Side-chain substitutions in a nanobody modelled against a HicB family antitoxin

A cysteine on a beta strand is the landmark of this site, with a proline-containing loop on one side of it and an acidic helix nearby. The target is the type II toxin-antitoxin system HicB family antitoxin of Francisella noatunensis, possibly just one domain of it. All structures here are models, and every statement about binding rests on a computed assessment of the interface, with nothing measured.

Target sequence: MKFRYKLQKDTNDSFLVTFPDIPEACTVIEKLEDLNNEATDALISAFDFYIESNMEIPCYKGKSSDVIFLSTNIALKVLLHNEFISSNIKKVDVFLT

Starting nanobody: QVQLQESGGGLVQPGGSLRLSCAASGSISGANLMGWYRQTPGNQRELVATIFSTGHRRYADSLKGRFTISRENAENTVYLQMNSLKPEDTAIYYCKYTDLPRGKDPYDYWGQGTQVTVSS

In silico complex, binder last:
């Protein structure tokens, strides 16, 4: 499971990190070595918004190399959440027909 | 268009505290990053702290936990609590608002700045 990111200059000593598919995630880093940790933290914070709002989390499935990979534990939580949202929608539609 | 109004700067003794405020008005988006930057004469602006509209915070590594950023989304206002102030914290502090539109590049708005002076 992966998410696209973009880096933009913020100051001479910092970068703005944004996620094209997750506008609710954003952070600033001072060192490129911090990218994975800080980007993951920003994504996790954004996921809480999607979970609390009962919204499917949009995952990236394209070929870009500028991506953040989630750890297995976090990826599983995202997949289970998205499956719950999809299954509830389908169950309601079948019941009402 | 976004307009920013900083306040709360001034003169304070070493070891003292100040609380900066920045109120954003105009076309406020739901996804935005607000932050504080500071500048001394002859130098570029440097990061102090940022806070995203969801409450996610980031601090410059050099500040070592003396500053706390917070925001009130209902008022579109961001605060910087500055404790244990040192003479090297003397600078003009600028508020920045970064608009994060879906599918477009971020766009920055800057405040006019507020002077913080730490001197005995």
């Amino acid at each position: 499971m992966k998410f696209r990111y973009k880096l933009q200059k913020d100051t001479n000593d910092s970068f703005l990190v944004t996620f094209p598919d997750i506008p609710e995630a954003c952070t600033v880093i001072e060192k490129l070595e911090d990218l994975n940790n800080e980007a993951t933290d920003a994504l996790i914070s954004a996921f809480d918004f999607y979970i609390e709002s009962n919204m499917e989390i949009p995952c990236y499935k394209g070929k870009s190399s500028d991506v953040i990979f989630l750890s297995t534990n976090i990826a599983l939580k995202v997949l289970l959440h998205n499956e719950f949202i999809s299954s509830n929608i389908k169950k309601v539609d079948v019941f009402l027909t | 268009q976004v307009q920013l109004q900083e306040s709360g700067g001034g003169l304070v003794q070493p070891g003292g505290s100040l609380r900066l405020s920045c109120a954003a008005s105009g076309s406020i988006s739901g996804a935005n990053l607000m932050g504080w930057y500071r500048q001394t004469p002859g130098n570029q602006r440097e990061l102090v702290a940022t806070i995203f509209s969801t409450g996610h915070r980031r601090y410059a590594d050099s500040l070592k936990g003396r500053f706390t950023i917070s925001r009130e989304n209902a008022e579109n206002t961001v605060y910087l609590q500055m404790n244990s102030l040192k003479p090297e914290d003397t600078a003009i502090y600028y508020c920045k608002y970064t608009d994060l539109p879906r599918g477009k590049d971020p766009y920055d708005y800057w405040g006019q700045g507020t002077q913080v002076t730490v001197s005995s």

Numbering runs sequentially along each chain, without an antibody scheme. Target residues are identified as such, and all others belong to the nanobody. At the start, Leu33 of CDR1, Phe52 of CDR2 and Leu100 of CDR3 surround target Cys26. His56 and Arg58 face the target helix, while framework Tyr37 and CDR3 Lys96 hold target Asp10. Each trial modifies the running best, initially this design, and is compared with it.

Trial 1 makes Leu33Met, Thr54Val and Arg58Lys, and predicted affinity increases sharply. Thr54 only grazed target Glu24, whereas Val54 rests against target Glu24, Ser45 and Phe49; a methyl in place of a hydroxyl plausibly suits that aromatic neighbour. Met33 trades target Cys26 for Leu16. Lys58 keeps the salt bridge to target Glu38 but gives up arginine's hydrogen bond to the target Val28 backbone. The credit cannot be divided, and all three substitutions enter the running best.

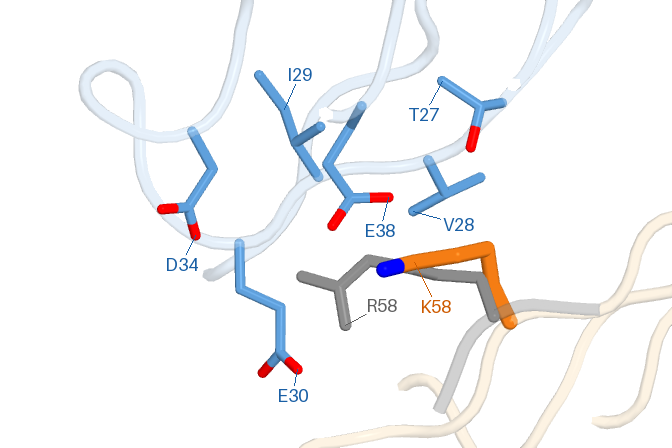
Arg58Lys near target Val28 and Glu38, with the old side chain gray, the new one orange and target residues blue. In every panel, a dashed line is a polar contact in that particular model; the text counts only contacts that most of the models share.

Trial 2 introduces Phe52Trp, Lys58Trp and Arg102Trp, with a large decrease in predicted affinity. Trp52 and Trp58 gain hydrogen bonds to the target backbone at Cys26 and Val28, respectively, but the salt bridge to target Glu38 disappears. In CDR3, Trp102 lies against the target loop without arginine's hydrogen bonds to target Asp21 and Tyr50. Lost charge pairing or added bulk could be responsible, and the set is discarded.

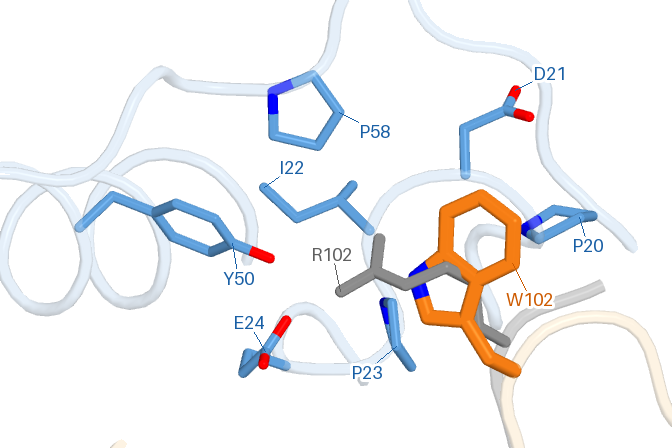
Arg102Trp beside target Asp21, Pro23 and Tyr50.

Trial 3 tests Phe52Glu alone, and predicted affinity increases. The ring lay against target Cys26 and Thr27; the glutamate touches target Glu24 and Cys26 and hydrogen-bonds to the latter's backbone. Met33 also regains target Cys26, and framework Leu47 meets target Val28 and Glu30. Since tryptophan made a backbone bond here too, the advantage may lie in a slimmer side chain that lets its neighbours settle. Glu52 is carried forward.

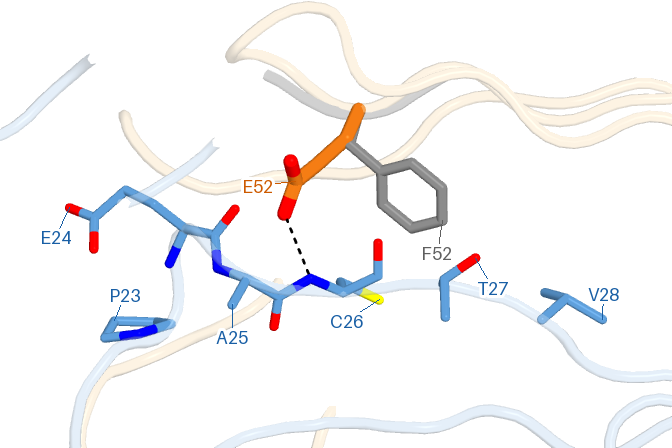
Phe52Glu next to target Glu24, Cys26 and Thr27.

In trial 4, Leu100Phe, Arg102Met, Gly103Gln and Pro106Thr change CDR3, and predicted affinity decreases steeply. Phe100 extends from target Cys26 to Leu16 and Thr18, and Thr106 adds a hydrogen bond to target Gln8. However, Met102 retains only target Pro23, and Gln103 loses glycine's backbone hydrogen bond with target Pro20. Replacing both a glycine and a proline may alter the loop's preferred shape, though no single cause is isolated. None is kept.

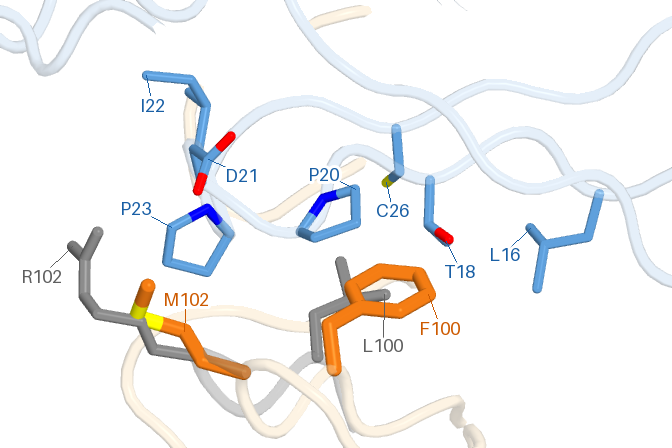
Arg102Met and Leu100Phe near target Thr18, Pro23 and Cys26.

Trial 5 combines Glu52Leu, Val54Ile, Leu100Arg and Pro106Val, leaving predicted affinity about the same. Leu52 stays on target Cys26 without the hydrogen bond, and Ile54 additionally reaches target Ala46. Arg100 leaves the cysteine to bond with the backbone of target Phe19 and Pro23, while Val106 shifts from target Gln8 and Leu16 to Thr18. Gains and losses may cancel, and the running best stands.

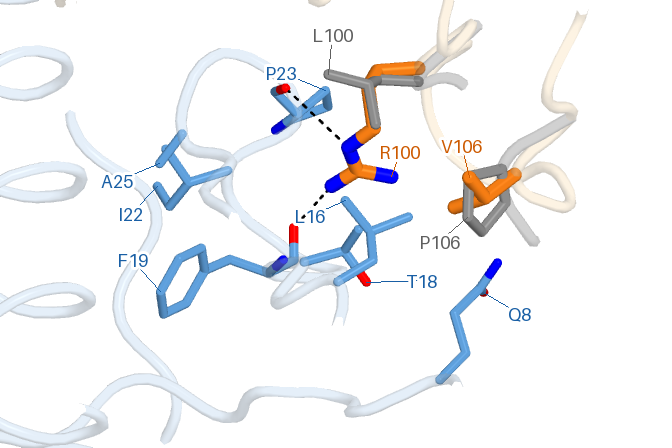
Leu100Arg and Pro106Val around target Thr18, Phe19 and Pro23.

With Val54Met, Tyr59Trp, Pro101Val and Arg102Lys in trial 6, predicted affinity decreases. Met54 keeps target Glu24 and Phe49 but loses Ser45. Lys102 preserves the positive charge without reproducing arginine's hydrogen bonds, and Gly103 lets go of target Pro20. Positions 59 and 101 remain at the margin of the interface. The loss cannot be assigned to one change, and all are dropped.

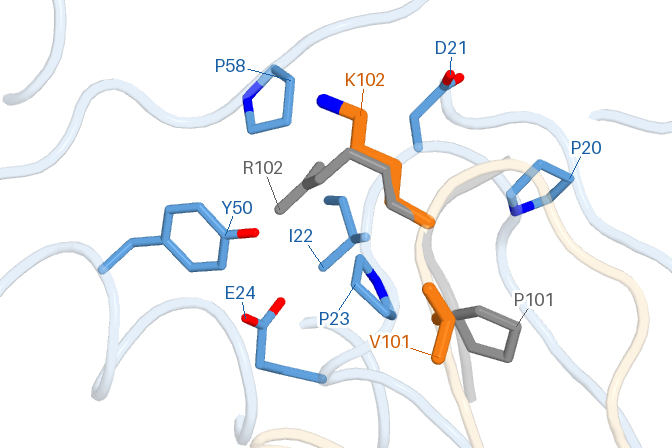
Arg102Lys and Pro101Val by target Pro20, Asp21 and Pro23.

Trial 7 brings Leu100Asp, Arg102Phe and Gly103Leu, and the decrease in predicted affinity is large. Asp100 abandons target Cys26 and puts a carboxylate near an already acidic loop. Phe102 leans on target Pro20 and Pro23 with no side-chain hydrogen bonds, Leu103 lacks the backbone bond to target Pro20, and Asp105 loses its salt bridge to target Lys6. CDR3 seems less well seated overall, and the running best is retained.

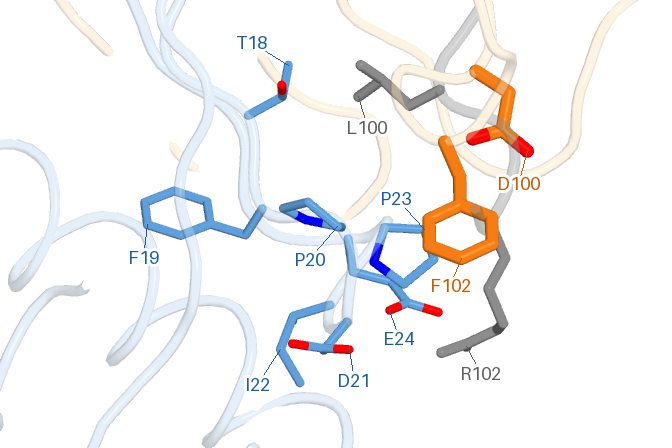
Arg102Phe and Leu100Asp along the target segment from Thr18 to Glu24.

Trial 8 makes Ala31Thr, Glu52Thr, His56Tyr and Tyr107Ile, and predicted affinity increases. Tyr56 covers target Asp41, Ala42 and Ser45 as histidine did and, although the hydrogen bond to the serine goes, also reaches target Thr27, spanning helix and strand. Thr52 keeps target Cys26, forgoing the backbone bond but removing a negative charge near target Glu24. Thr31 has the same partners as alanine, and position 107 has no persistent contact before or after. The larger ring and the removed charge are both plausible contributors. All four join the running best.

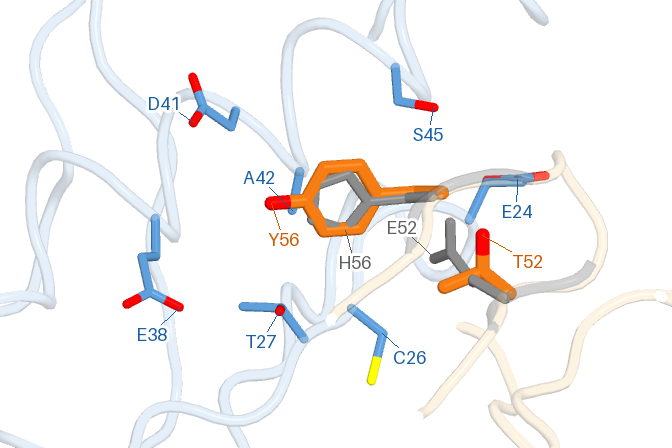
His56Tyr and Glu52Thr near target Cys26, Thr27, Asp41 and Ser45.

Trial 9 applies Thr50Arg, Thr52Gly, Val54Tyr and Leu100Lys; predicted affinity decreases greatly. The model cannot place this nanobody reliably, so there are no new contacts to interpret. Previously, Thr52 and Leu100 touched target Cys26, Val54 met target Glu24 and Phe49, and Thr50 sat at the edge of target Val28. Changing so much of the centre at once may spoil the fit. The variant is set aside.

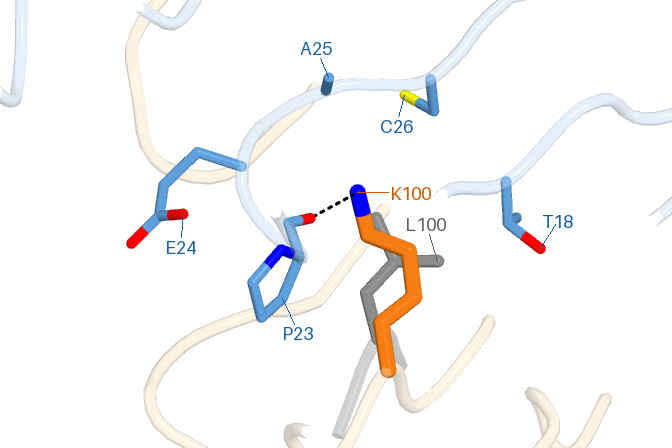
Leu100Lys with target Thr18, Pro23 and Cys26.

Trial 10 makes only Thr50Trp, in CDR2, and predicted affinity decreases sharply. Threonine hardly reached target Val28, whereas the indole lies along target Cys26, Thr27 and Val28. Its neighbours give way: Thr52 loses target Cys26, Tyr56 loses target Thr27, and Leu47 loses target Glu30. New polar links from Tyr56 and Lys58 to target Asp41 do not compensate. The ring probably wedges the surfaces apart, and Thr50 stays.

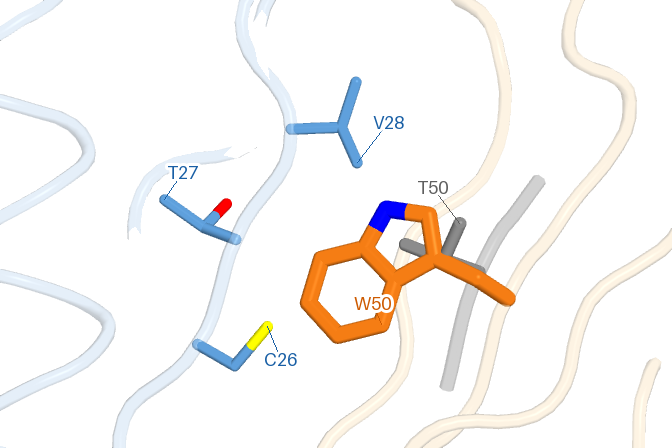
Thr50Trp against target Cys26, Thr27 and Val28.

In trial 11, Thr50Tyr, Arg102Val and Pro106Asn bring a large decrease in predicted affinity. Tyr50 hydrogen-bonds to target Cys26 and Thr27, yet the same neighbouring contacts vanish as with tryptophan, again suggesting crowding. CDR3 also rearranges: Val102 moves from the target loop to target Gln8 and Thr18, and Asn106 has no lasting partner where proline met target Gln8 and Leu16. Nothing is adopted.

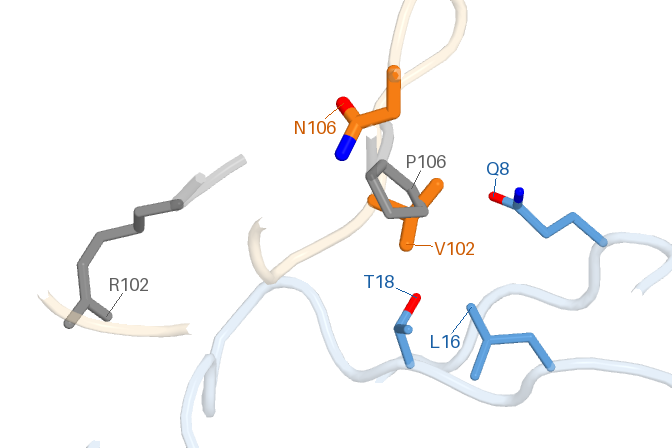
Arg102Val and Pro106Asn near target Gln8, Leu16 and Thr18, with the old binder laid onto the new pose.

Trial 12 isolates Arg102Met, and predicted affinity is essentially unchanged. Methionine keeps the contact with target Pro23 but loses hydrogen bonds to target Asp21 and Tyr50, as well as the salt bridge that arginine makes with target Glu24 in this background. These polar links apparently add little net benefit, perhaps because water competes for them. Their loss is therefore a doubtful explanation for earlier decreases. Arg102 remains.

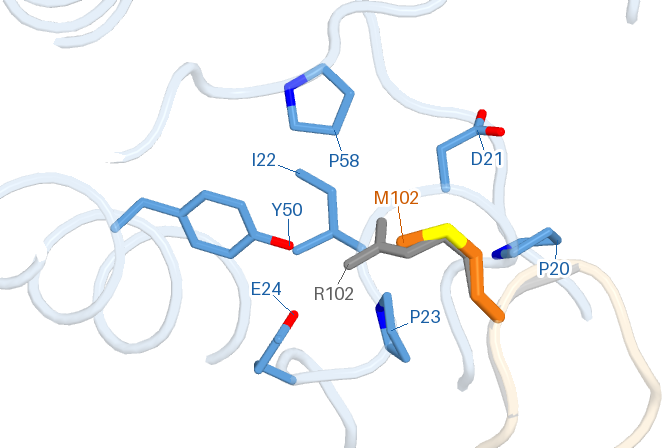
Arg102Met beside target Asp21, Pro23, Glu24 and Tyr50.

Trial 13 makes Ile28Val, Asp99Glu and Lys104Gly, with no appreciable shift in predicted affinity. None of these positions, the first in CDR1 and the others in CDR3, touches the target consistently in either form, which probably explains the tolerance. The running best is unaltered.

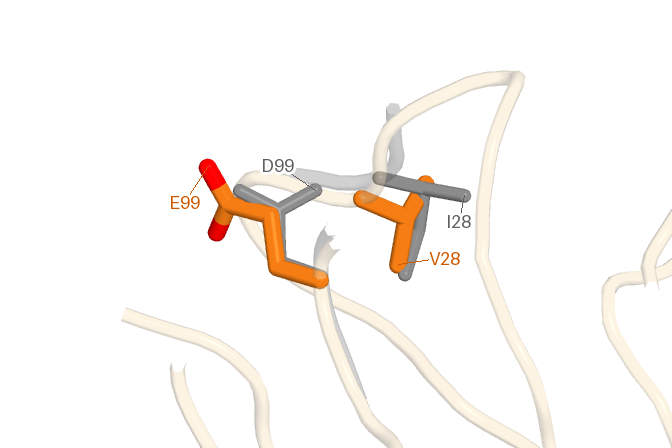
Ile28Val and Asp99Glu, with no target residue close enough to be drawn.

Trial 14 introduces Tyr56Asp, Tyr59Phe and Leu100Phe, and predicted affinity decreases markedly. Asp56 hydrogen-bonds to target Ser45 but surrenders the ring's contacts with target Thr27, Asp41 and Ala42, and it presents negative charge to an acidic helix. Phe100 adds target Thr18 to Cys26, while Arg102 loses its hold on target Asp21, Pro23 and Glu24. Position 59 stays peripheral. Either the helix or the loop changes could matter, and the set is rejected.

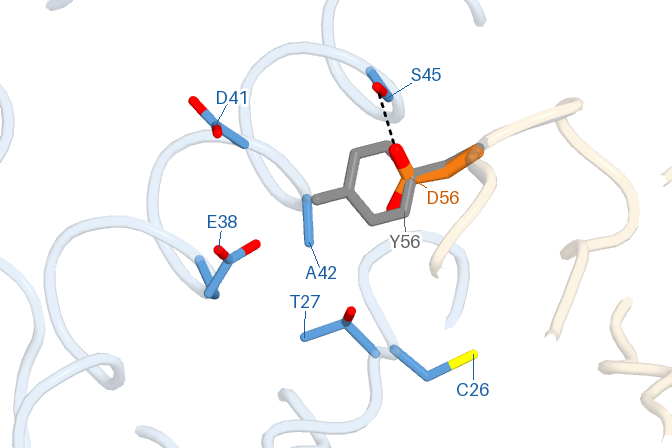
Tyr56Asp near target Thr27, Asp41, Ala42 and Ser45.

For Thr50Leu, Tyr56Ser, Thr98Ser and Asp105Tyr in trial 15, predicted affinity decreases by a wide margin. Leu50 reaches target Thr27, and the Thr52 and Leu47 contacts disturbed by larger residues here disappear again. Ser56 merely brushes the helix that tyrosine covered. Tyr105 touches target Lys6 but cannot form aspartate's salt bridge, and position 98 remains marginal. Crowding at 50 and lost coverage at 56 are likely contributors. None is retained.

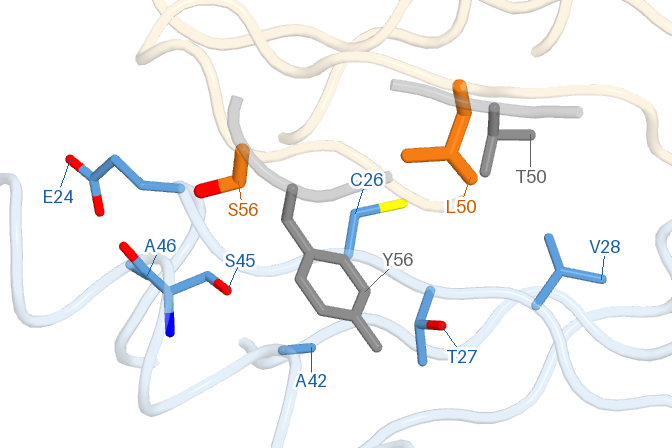
Tyr56Ser and Thr50Leu near target Thr27, Val28 and Ser45.

Trial 16 combines Tyr56Leu, Lys58Glu, Lys96Arg and Arg102Phe, and predicted affinity decreases strongly. Leu56 keeps only target Ala42. Glu58 finds a hydrogen bond to target Thr27, but a salt bridge with target Glu38 becomes a close approach of like charges, which is probably costly. Arg96 preserves the bridge to target Asp10, and Phe102 rests on target Asp21 and Pro23 without arginine's polar links. The running best holds.

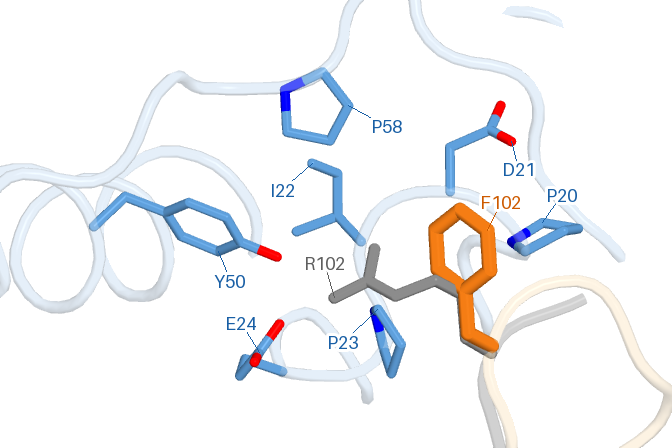
Arg102Phe beside target Asp21, Pro23 and Tyr50.

Trial 17 tests Pro101Ala, and predicted affinity stays about level. Proline only skimmed target Pro23, and alanine has no steady partner. The backbone hydrogen bond from Gly103 to target Pro20 also goes, which suggests that this bond alone cannot account for the losses when glycine was replaced. Pro101 is kept.

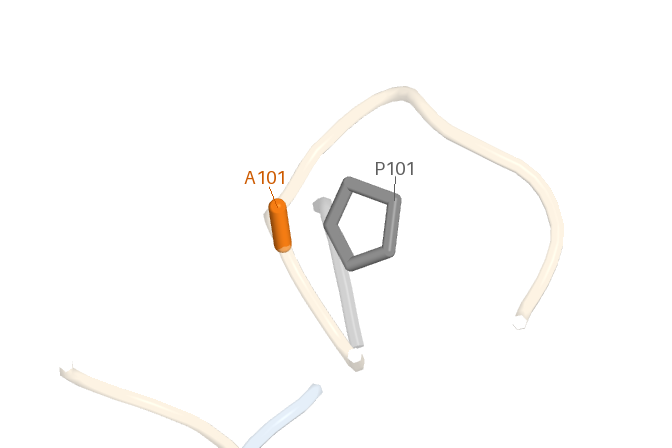
Pro101Ala, with no target residue near enough to appear.

Trial 18 makes Thr31Met, Met33Phe, Val54Lys and Tyr56Leu, and a large decrease in predicted affinity follows. Met31 keeps target Pro23 and Glu24, and Phe33 spreads from target Cys26 to Leu16 and Val28. Lys54 retains target Phe49 but loses Glu24 and forms no salt bridge, while Leu56 again touches only target Ala42. Thinner coverage of the helix may outweigh the additions on the strands. These changes are discarded.

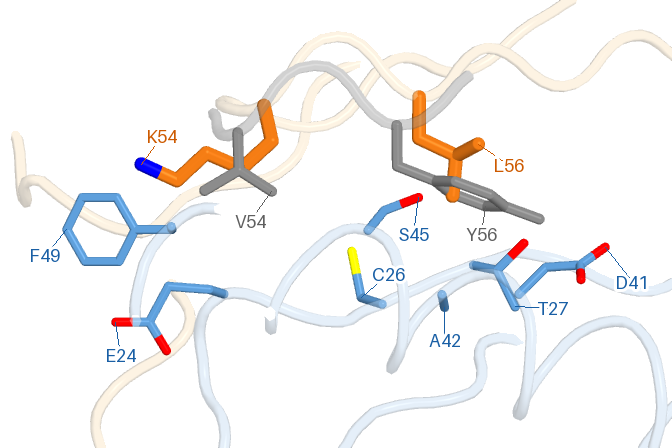
Tyr56Leu and Val54Lys near target Glu24, Ala42 and Phe49.

Trial 19 makes Tyr56Leu by itself, and predicted affinity decreases. Leucine contacts target Ala42 and Ser45 but falls short of target Thr27 and Asp41, so the broad ring appears to offer something a branched aliphatic side chain cannot. The loss is smaller than in trials 16 and 18, implying that other substitutions contributed there. Tyr56 stays.

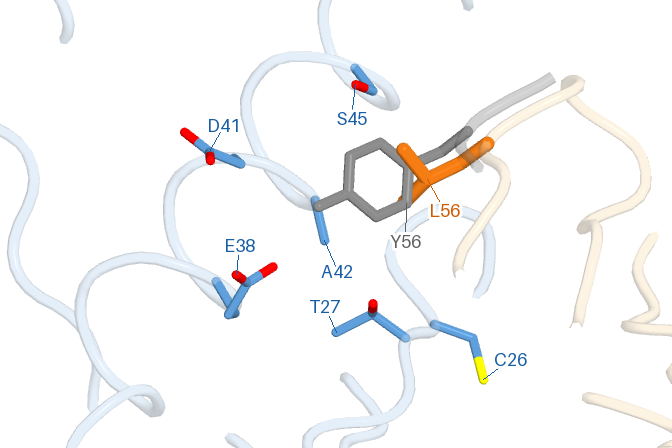
Tyr56Leu among target Thr27, Asp41, Ala42 and Ser45.

The overall best is the design from trial 8, with much higher predicted affinity than the start and a confidently modelled interface. It carries Ala31Thr, Leu33Met, Phe52Thr, Thr54Val, His56Tyr, Arg58Lys and Tyr107Ile.

Final nanobody: QVQLQESGGGLVQPGGSLRLSCAASGSISGTNMMGWYRQTPGNQRELVATITSVGYRKYADSLKGRFTISRENAENTVYLQMNSLKPEDTAIYYCKYTDLPRGKDPIDYWGQGTQVTVSS

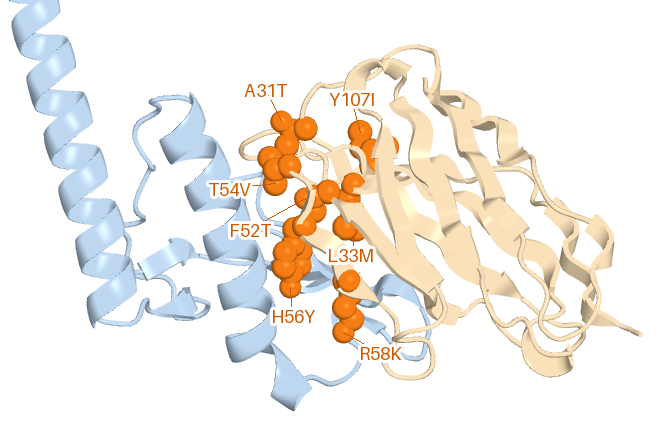
The final complex, with the target pale blue, the binder pale orange and side chains that differ from the start as orange spheres.

The predictions favor a close, uncrowded fit around target Cys26, provided by Met33, Leu100 and a non-aromatic residue such as threonine at 52. Position 50 is best left small, since every larger replacement accompanies a steep loss, even when it adds contacts. On the target helix, the models prefer tyrosine at 56 to span target Thr27 through Asp41, Ala42 and Ser45, a compact hydrophobic residue at 54 against target Phe49, and a positive charge at 58 facing target Glu38. The evidence for 33, 54, 58 and 100 comes only from combined substitutions.

At the edges, the favored design keeps Tyr37 and a cation at 96 on target Asp10, Leu47 on target Val28 and Glu30, and Asp105 paired with target Lys6, although none is tested alone. Position 102 accepts arginine or methionine against target Pro23, and 28, 99, 101 and 104 tolerate the changes tried. The predictions argue against bulk at 50, short or acidic side chains at 56, a negative charge at 58 and, less certainly, replacing Gly103 or several CDR3 contact residues together.